# Nanobody edits against a DUF2533 family protein

The target was a DUF2533 family protein from Paenibacillus thalictri, possibly one domain of it. Its site was a helical surface mixing leucines with charged and polar side chains.

Target sequence: MDVRQAITDHTKKMNQHLEQFVELDALREQAIEKAIASCKAGQPFTVDEINRYTQLINEHAKQGISPLRKFVSAQMVEEFASR

Starting nanobody: QVQLVESGGGLVQAGDSLRLSCAASGRTYIIPAMAWFRQAPGKEREFVAAINRDDDSTYYADSVRGRFTISKDNAKNTVNLRMNSLKSEDTAIYYCAATLVDDDDGYYSEDLYQYWGQGTQVTVSS

Predicted starting complex, target first:
Amino acid sequence: MDVRQAITDHTKKMNQHLEQFVELDALREQAIEKAIASCKAGQPFTVDEINRYTQLINEHAKQGISPLRKFVSAQMVEEFASR
Amino acid sequence: QVQLVESGGGLVQAGDSLRLSCAASGRTYIIPAMAWFRQAPGKEREFVAAINRDDDSTYYADSVRGRFTISKDNAKNTVNLRMNSLKSEDTAIYYCAATLVDDDDGYYSEDLYQYWGQGTQVTVSS
């Protein structure tokens, strides 16, 4: 095995891992924005979709180096919506 | 970021074979695995089969094991489902799905998948 090729392949896998995190985190952020908007409008909202992505992000971090995210409570959404 | 389009559905007789195809487009290089799910009228959507696109590992629901074969063509960004020995119980809308994450325990949970196709109808008459 060529050592330069092995290093290049490792870098590609690390980049793919981080890009997968970025997409999951963007989906989580969209779900947060949706929940906050519903809360501000006095409409029913849930944190289930947010935390489905949170769980996926944290499981993803077991497979490589990427950030963790905290679970979001309904109270946190209400606090952000009131600001 | 990823679009999925199913094809190959139709009306067939019990015992027949059918091949479904799922074409993926967009940022497909970040998708480690793809799967087929199905939903019969009045039932919850259920897992059918999955394939890891990197190592070719395959996963099957017990109800289809030995009858269905999932395969991939990475050059065309497609995943195929060959369905043999079809039964009336296989009648459903079949959905292609893609996940952003690997799962060492298999790809069975619907909640793992972020991208879904619109579905293709398979009807098996007895």

Numbering runs sequentially along each chain, without an antibody scheme. All structures and better-or-poorer verdicts here came from computation, not from measurement. Each candidate was built on and compared with the template, the best design so far.

Initially, the binder's CDR1 met target Gln16, Glu19, Gln20 and Glu23, while CDR3 reached target Glu23, Leu24, Leu27, Arg52 and His60.

## The three CDR loops

A33S in CDR1, with N52D, R53W and D56G in CDR2, gave a poorer predicted binder. None of the original residues had touched the target consistently, so contacts did not explain why the candidate could not be placed reliably.

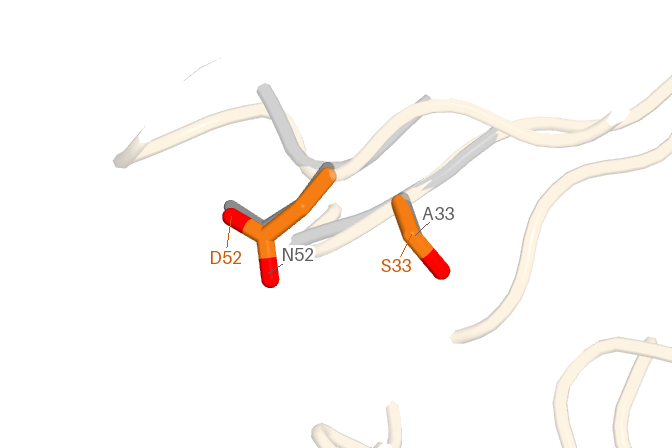
A33S and N52D are overlaid on the template's pose, with old side chains gray, new ones orange and no target residue (blue in other close-ups) near enough to draw. These views use one predicted model apiece and draw its polar contacts as dashes; the description keeps to bonds found in a majority of the models.

R27G with V101I made a poorer predicted binder, whose pose was uncertain. Binder Arg27 had formed salt bridges with target Glu19 and Glu23, which glycine cannot do. That was a plausible cause, although enlarging binder Val101 against target His60 may also have mattered.

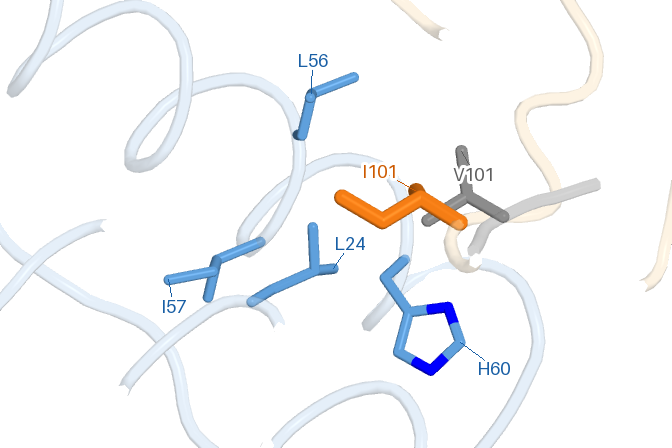
V101I is overlaid on the template's pose beside target Leu24, Leu56, Ile57 and His60.

D54N and D111N produced a better predicted binder and became the template. Binder position 54 had no lasting contact either way. In CDR3, Asn111 still rested against target Arg52 but lost aspartate's salt bridge. That bridge was evidently dispensable, and reduced negative charge may have suited the glutamate-bearing site.

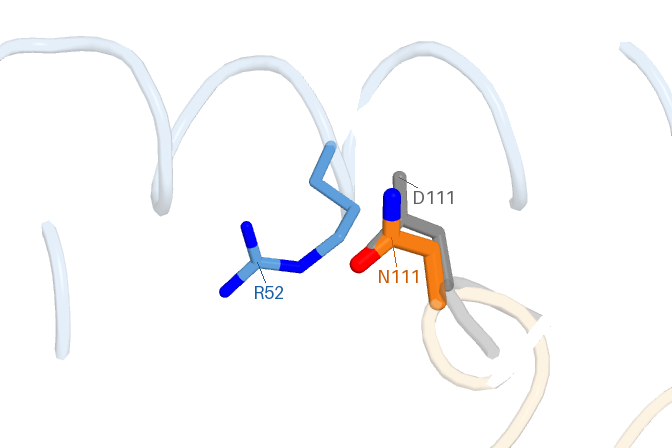
D111N is shown beside target Arg52.

L112Y with Q114L was a much poorer predicted binder and had no reliable pose. Binder Leu112 had grazed target Leu56, and Gln114 had lain against target Leu24 and Leu27. Tyrosine may have been too bulky, but the edits were not separated.

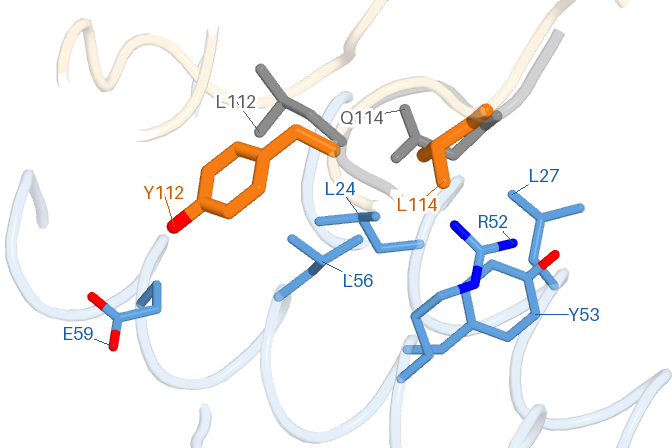
Q114L and L112Y are shown with target Leu24, Leu27, Arg52, Tyr53, Leu56 and Glu59.

## The target's glutamates and the CDR3 flank

Y29R, D103N and G106I yielded a better predicted binder, and all were carried forward. Binder Arg29 only brushed target Gln16 and Glu19, giving up tyrosine's hydrogen bond and packing with Glu19. Binder Asn103 gained a hydrogen bond to target Glu59, which aspartate would tend to repel, while Ile106 made no steady contact. Binder Ile30 also settled against target Glu19, and Val101 against target Leu24 and Leu56. A better charge match may have helped.

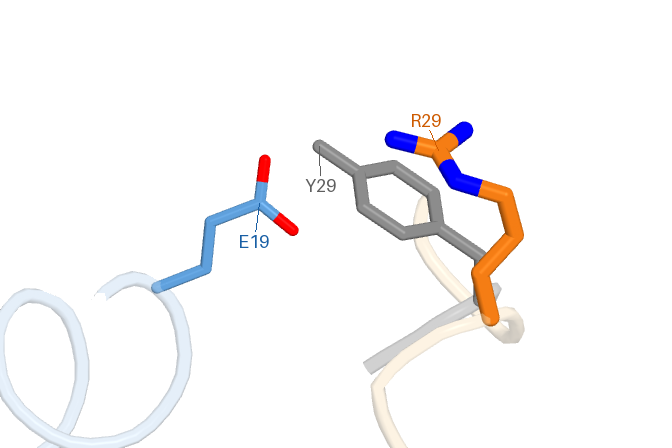
Y29R is shown beside target Glu19.

A much poorer predicted binder came from I30H with Q114W. Binder Ile30 had contacted target Glu19 and hydrogen-bonded through its backbone to Gln20, while binder Gln114 had met target Leu24 and Leu27. Either new ring might have fitted badly, but the pose was too uncertain to tell.

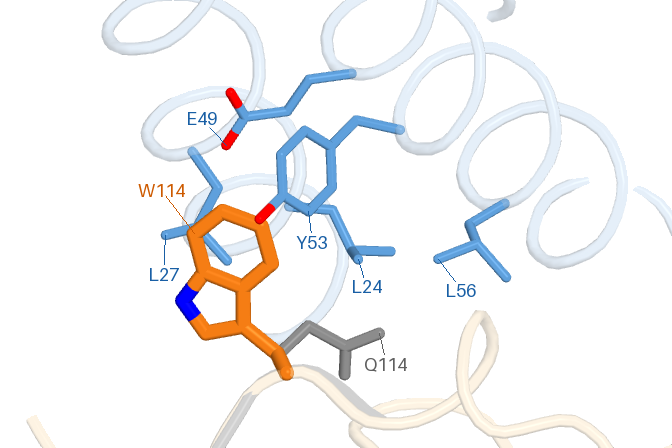
Q114W is overlaid on the template's pose among target Leu24, Leu27, Glu49, Tyr53 and Leu56.

The candidate carrying D102G, D105S and N111L was a poorer predicted binder. Binder position 102 lost its backbone hydrogen bond to target Gln63, and position 105 still had no steady partner. Leu111 kept the contact with target Arg52, but offered that charged residue no polar side-chain group. Either the lost bond or the leucine could have been responsible.

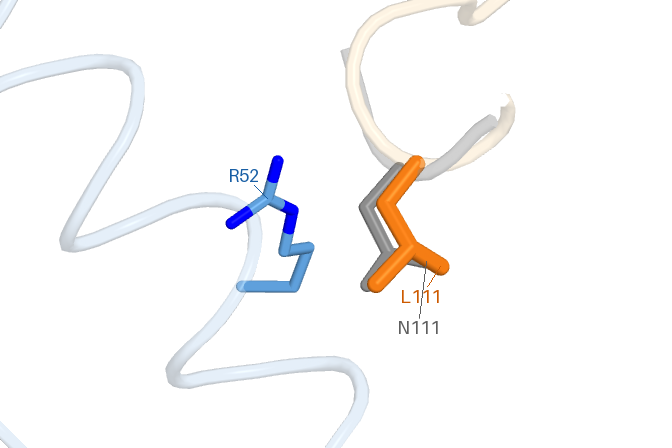
N111L is shown beside target Arg52.

P32D with N111D gave a much poorer predicted binder that could not be docked with confidence. Binder Pro32 had lightly touched target Gln20, and Asn111 had leaned on target Arg52. Although Asp111 had once formed a salt bridge there, adding two acids may have disfavored the approach to the target's glutamates.

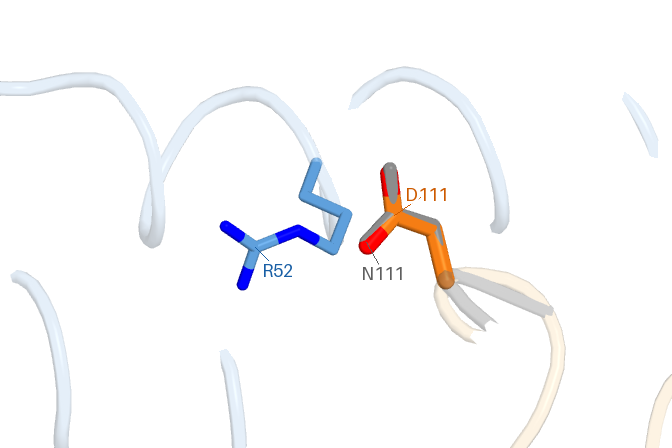
N111D is overlaid on the template's pose beside target Arg52.

## Around target Glu23, Leu24 and Leu27

L100Q and Y115L, both in CDR3, made a much poorer predicted binder with no dependable pose. Binder Leu100 had covered target Glu23 and Leu24, and Tyr115 had hydrogen-bonded to Glu23. The pair put a polar group at a hydrophobic contact and removed a hydroxyl, so either could have hurt.

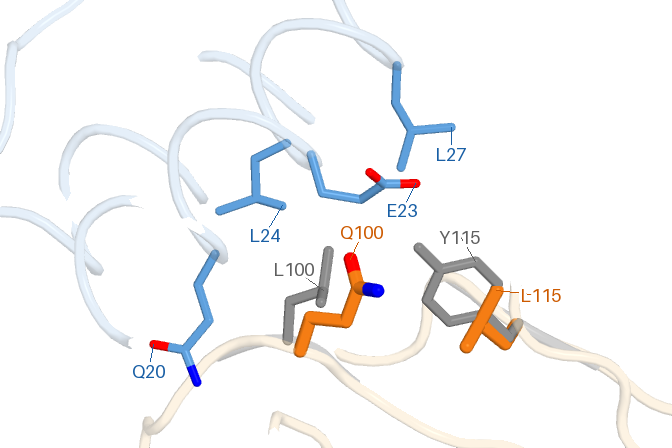
L100Q and Y115L are overlaid on the template's pose near target Gln20, Glu23, Leu24 and Leu27.

L100D with N103Y was likewise a much poorer predicted binder, and its placement was unresolved. Aspartate would bring negative charge beside target Glu23 and cover Leu24 poorly. Tyrosine also replaced the binder amide that had hydrogen-bonded to target Glu59.

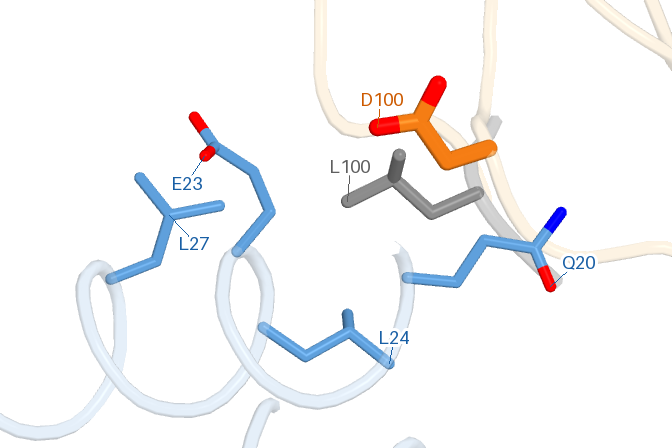
L100D is overlaid on the template's pose near target Gln20, Glu23, Leu24 and Leu27.

Combining R27K, L100I, N111L and Y115D resulted in a much poorer predicted binder. The original residues had all made contacts: Arg27 with target Glu19 and Glu23, Leu100 with Glu23 and Leu24, Asn111 with Arg52, and Tyr115 with Glu23. An acid facing Glu23 was one suspect, but no trustworthy pose emerged, and the conservative edits could not be judged separately.

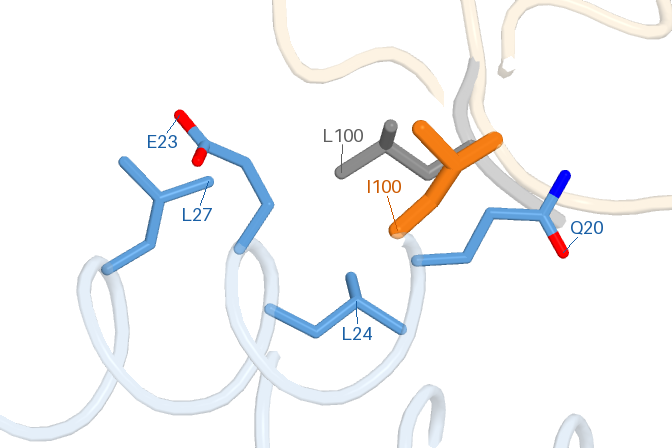
L100I is overlaid on the template's pose near target Gln20, Glu23, Leu24 and Leu27.

I106Y, N111D and Q114L together were a much poorer predicted binder, again without a settled pose. Binder Ile106 had lacked a steady partner, whereas Asn111 had met target Arg52 and Gln114 target Leu24 and Leu27. Both N111D and Q114L had appeared in earlier losses, leaving the cause ambiguous.

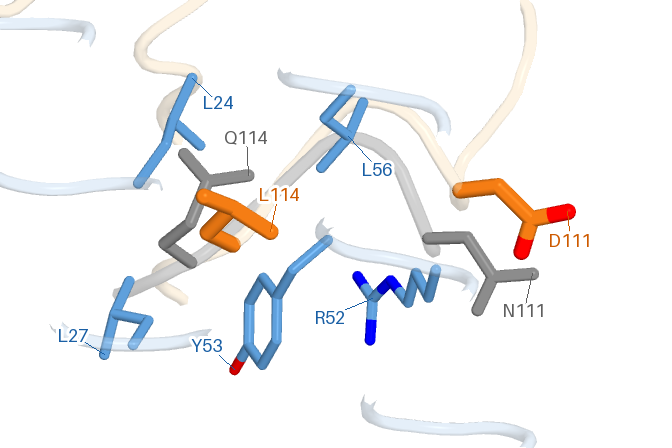
Q114L and N111D are shown with target Leu24, Leu27, Arg52, Tyr53 and Leu56.

P32A, R53W, D104P and Q114L gave a better predicted binder, which became the template. Binder Leu114 kept glutamine's contacts with target Leu24 and Leu27 and added Tyr53, a patch suited to a nonpolar side chain. Its earlier losses may therefore have come from the accompanying edits. Binder Ala32 skimmed target Gln20 as proline had, and positions 53 and 104 made no steady contact.

Elsewhere, binder Val101 traded target Leu24 for Glu59 and His60, Ile30 gained target Glu23, and Asp102 lost its backbone bond to target Gln63. No single edit could be credited.

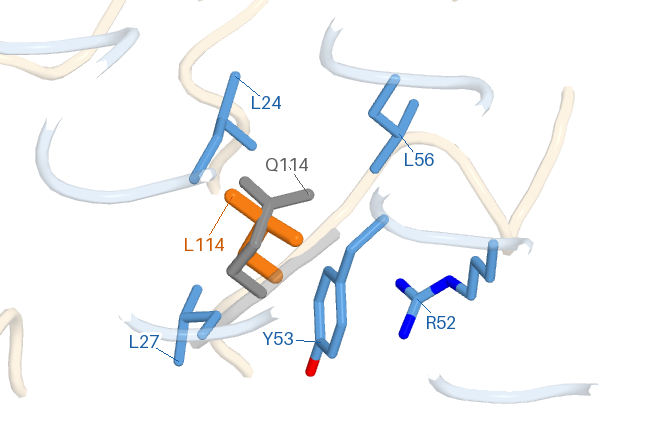
Q114L is shown among target Leu24, Leu27, Arg52, Tyr53 and Leu56.

## CDR3 along target Leu56 to Gln63

L100N with D102F was a poorer predicted binder. Binder Asn100 kept target Gln20 but lost leucine's contacts with Glu23 and Leu24. Binder Val101 also left target Leu56, and Ile106 left Glu59. Phe102 restored the backbone bond to target Gln63 and binder Ile30 gained packing with Gln20, but these apparently did not offset the lost hydrophobic contact.

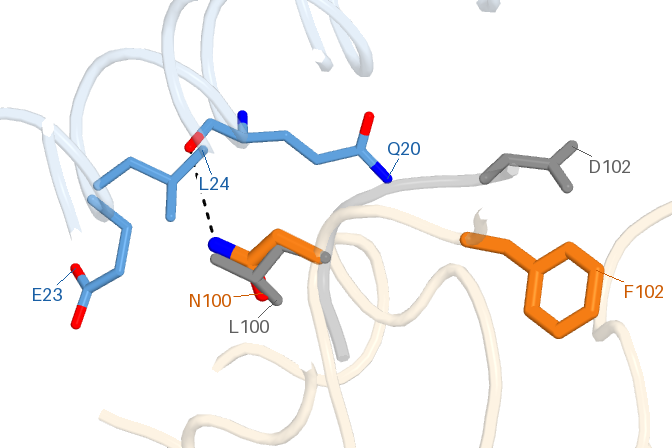
L100N and D102F are shown with target Gln20, Glu23 and Leu24.

With V101N and N111D, the candidate was a much poorer predicted binder and had no credible pose. Binder Val101 had nestled against target Leu56, Glu59 and His60, while Asn111 had made a backbone hydrogen bond to target Arg52. Asparagine probably filled valine's place poorly, and the added acid may have contributed.

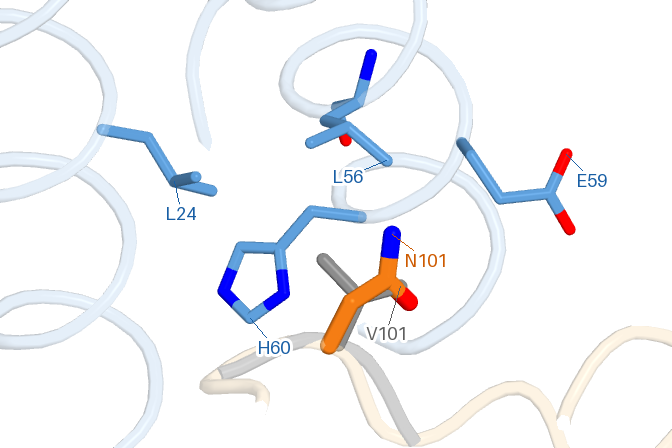
V101N is overlaid on the template's pose near target Leu24, Leu56, Glu59 and His60.

I30V with D102G was a comparable predicted binder, so the template stayed. The shorter Val30 lost target Glu23 but retained Glu19 and the backbone bond to Gln20. Binder Gly102, like aspartate, only grazed target Gln63. Both trims seemed tolerated.

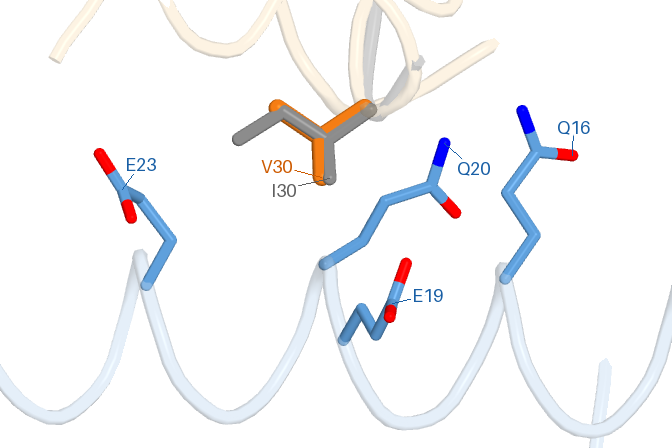
I30V is shown with target Gln16, Glu19, Gln20 and Glu23.

D102G with D105S made a better predicted binder and was kept. Gly102 still just brushed target Gln63, while Ser105 hydrogen-bonded to target Glu59, where aspartate had made no steady contact. Binder Arg27 gained packing with target Glu19, and Leu112 with Arg52 and Gln55. Binder Ile30 lost target Glu23, and Asn111 and Tyr113 lost backbone bonds to target Arg52. The pair's earlier loss alongside N111L cast suspicion on that leucine, although the templates differed.

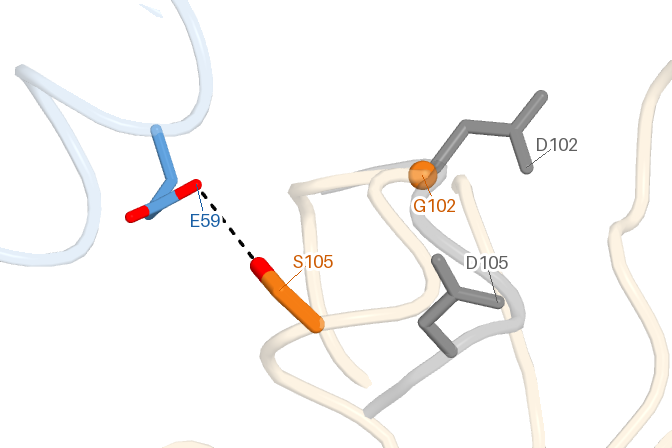
D102G and D105S are shown with target Glu59.

## What the predictions favored

That candidate was the best overall, a far better predicted binder than the start, with a confidently modelled interface. It carried Y29R, P32A, R53W, D54N, D102G, D103N, D104P, D105S, G106I, D111N and Q114L.

Final nanobody: QVQLVESGGGLVQAGDSLRLSCAASGRTRIIAAMAWFRQAPGKEREFVAAINWNDDSTYYADSVRGRFTISKDNAKNTVNLRMNSLKSEDTAIYYCAATLVGNPSIYYSENLYLYWGQGTQVTVSS

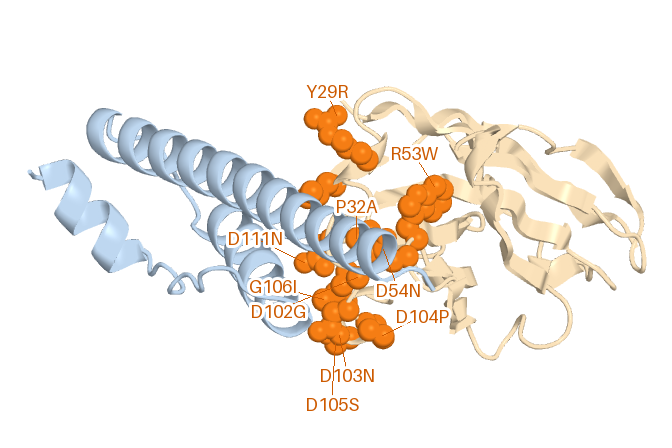
The final complex shows the target in pale blue, the binder in pale orange and side chains that differ from the start as orange spheres.

The predictions favored positive charge in CDR1. In the final model, binder Arg27 formed salt bridges with target Glu19 and Glu23, and Arg29 with Glu19. Position 30 suited isoleucine or valine, with its backbone bonded to target Gln20.

In CDR3, they favored aliphatic side chains: Leu100 against target Gln20, Glu23 and Leu24, Val101 against Leu56, Glu59 and His60, Leu112 against Arg52, Gln55 and Leu56, and Leu114 against Tyr53. Target Glu59 suited neutral hydrogen-bond donors at binder positions 103 and 105, with Ile106 alongside, and target Arg52 suited asparagine at binder position 111.

The edits to avoid, each tested only in combination, were polar residues at binder positions 100 and 101, larger aromatics at 112 and 114, loss of Arg27 or Tyr115, and added acids along the interface, even opposite target Arg52.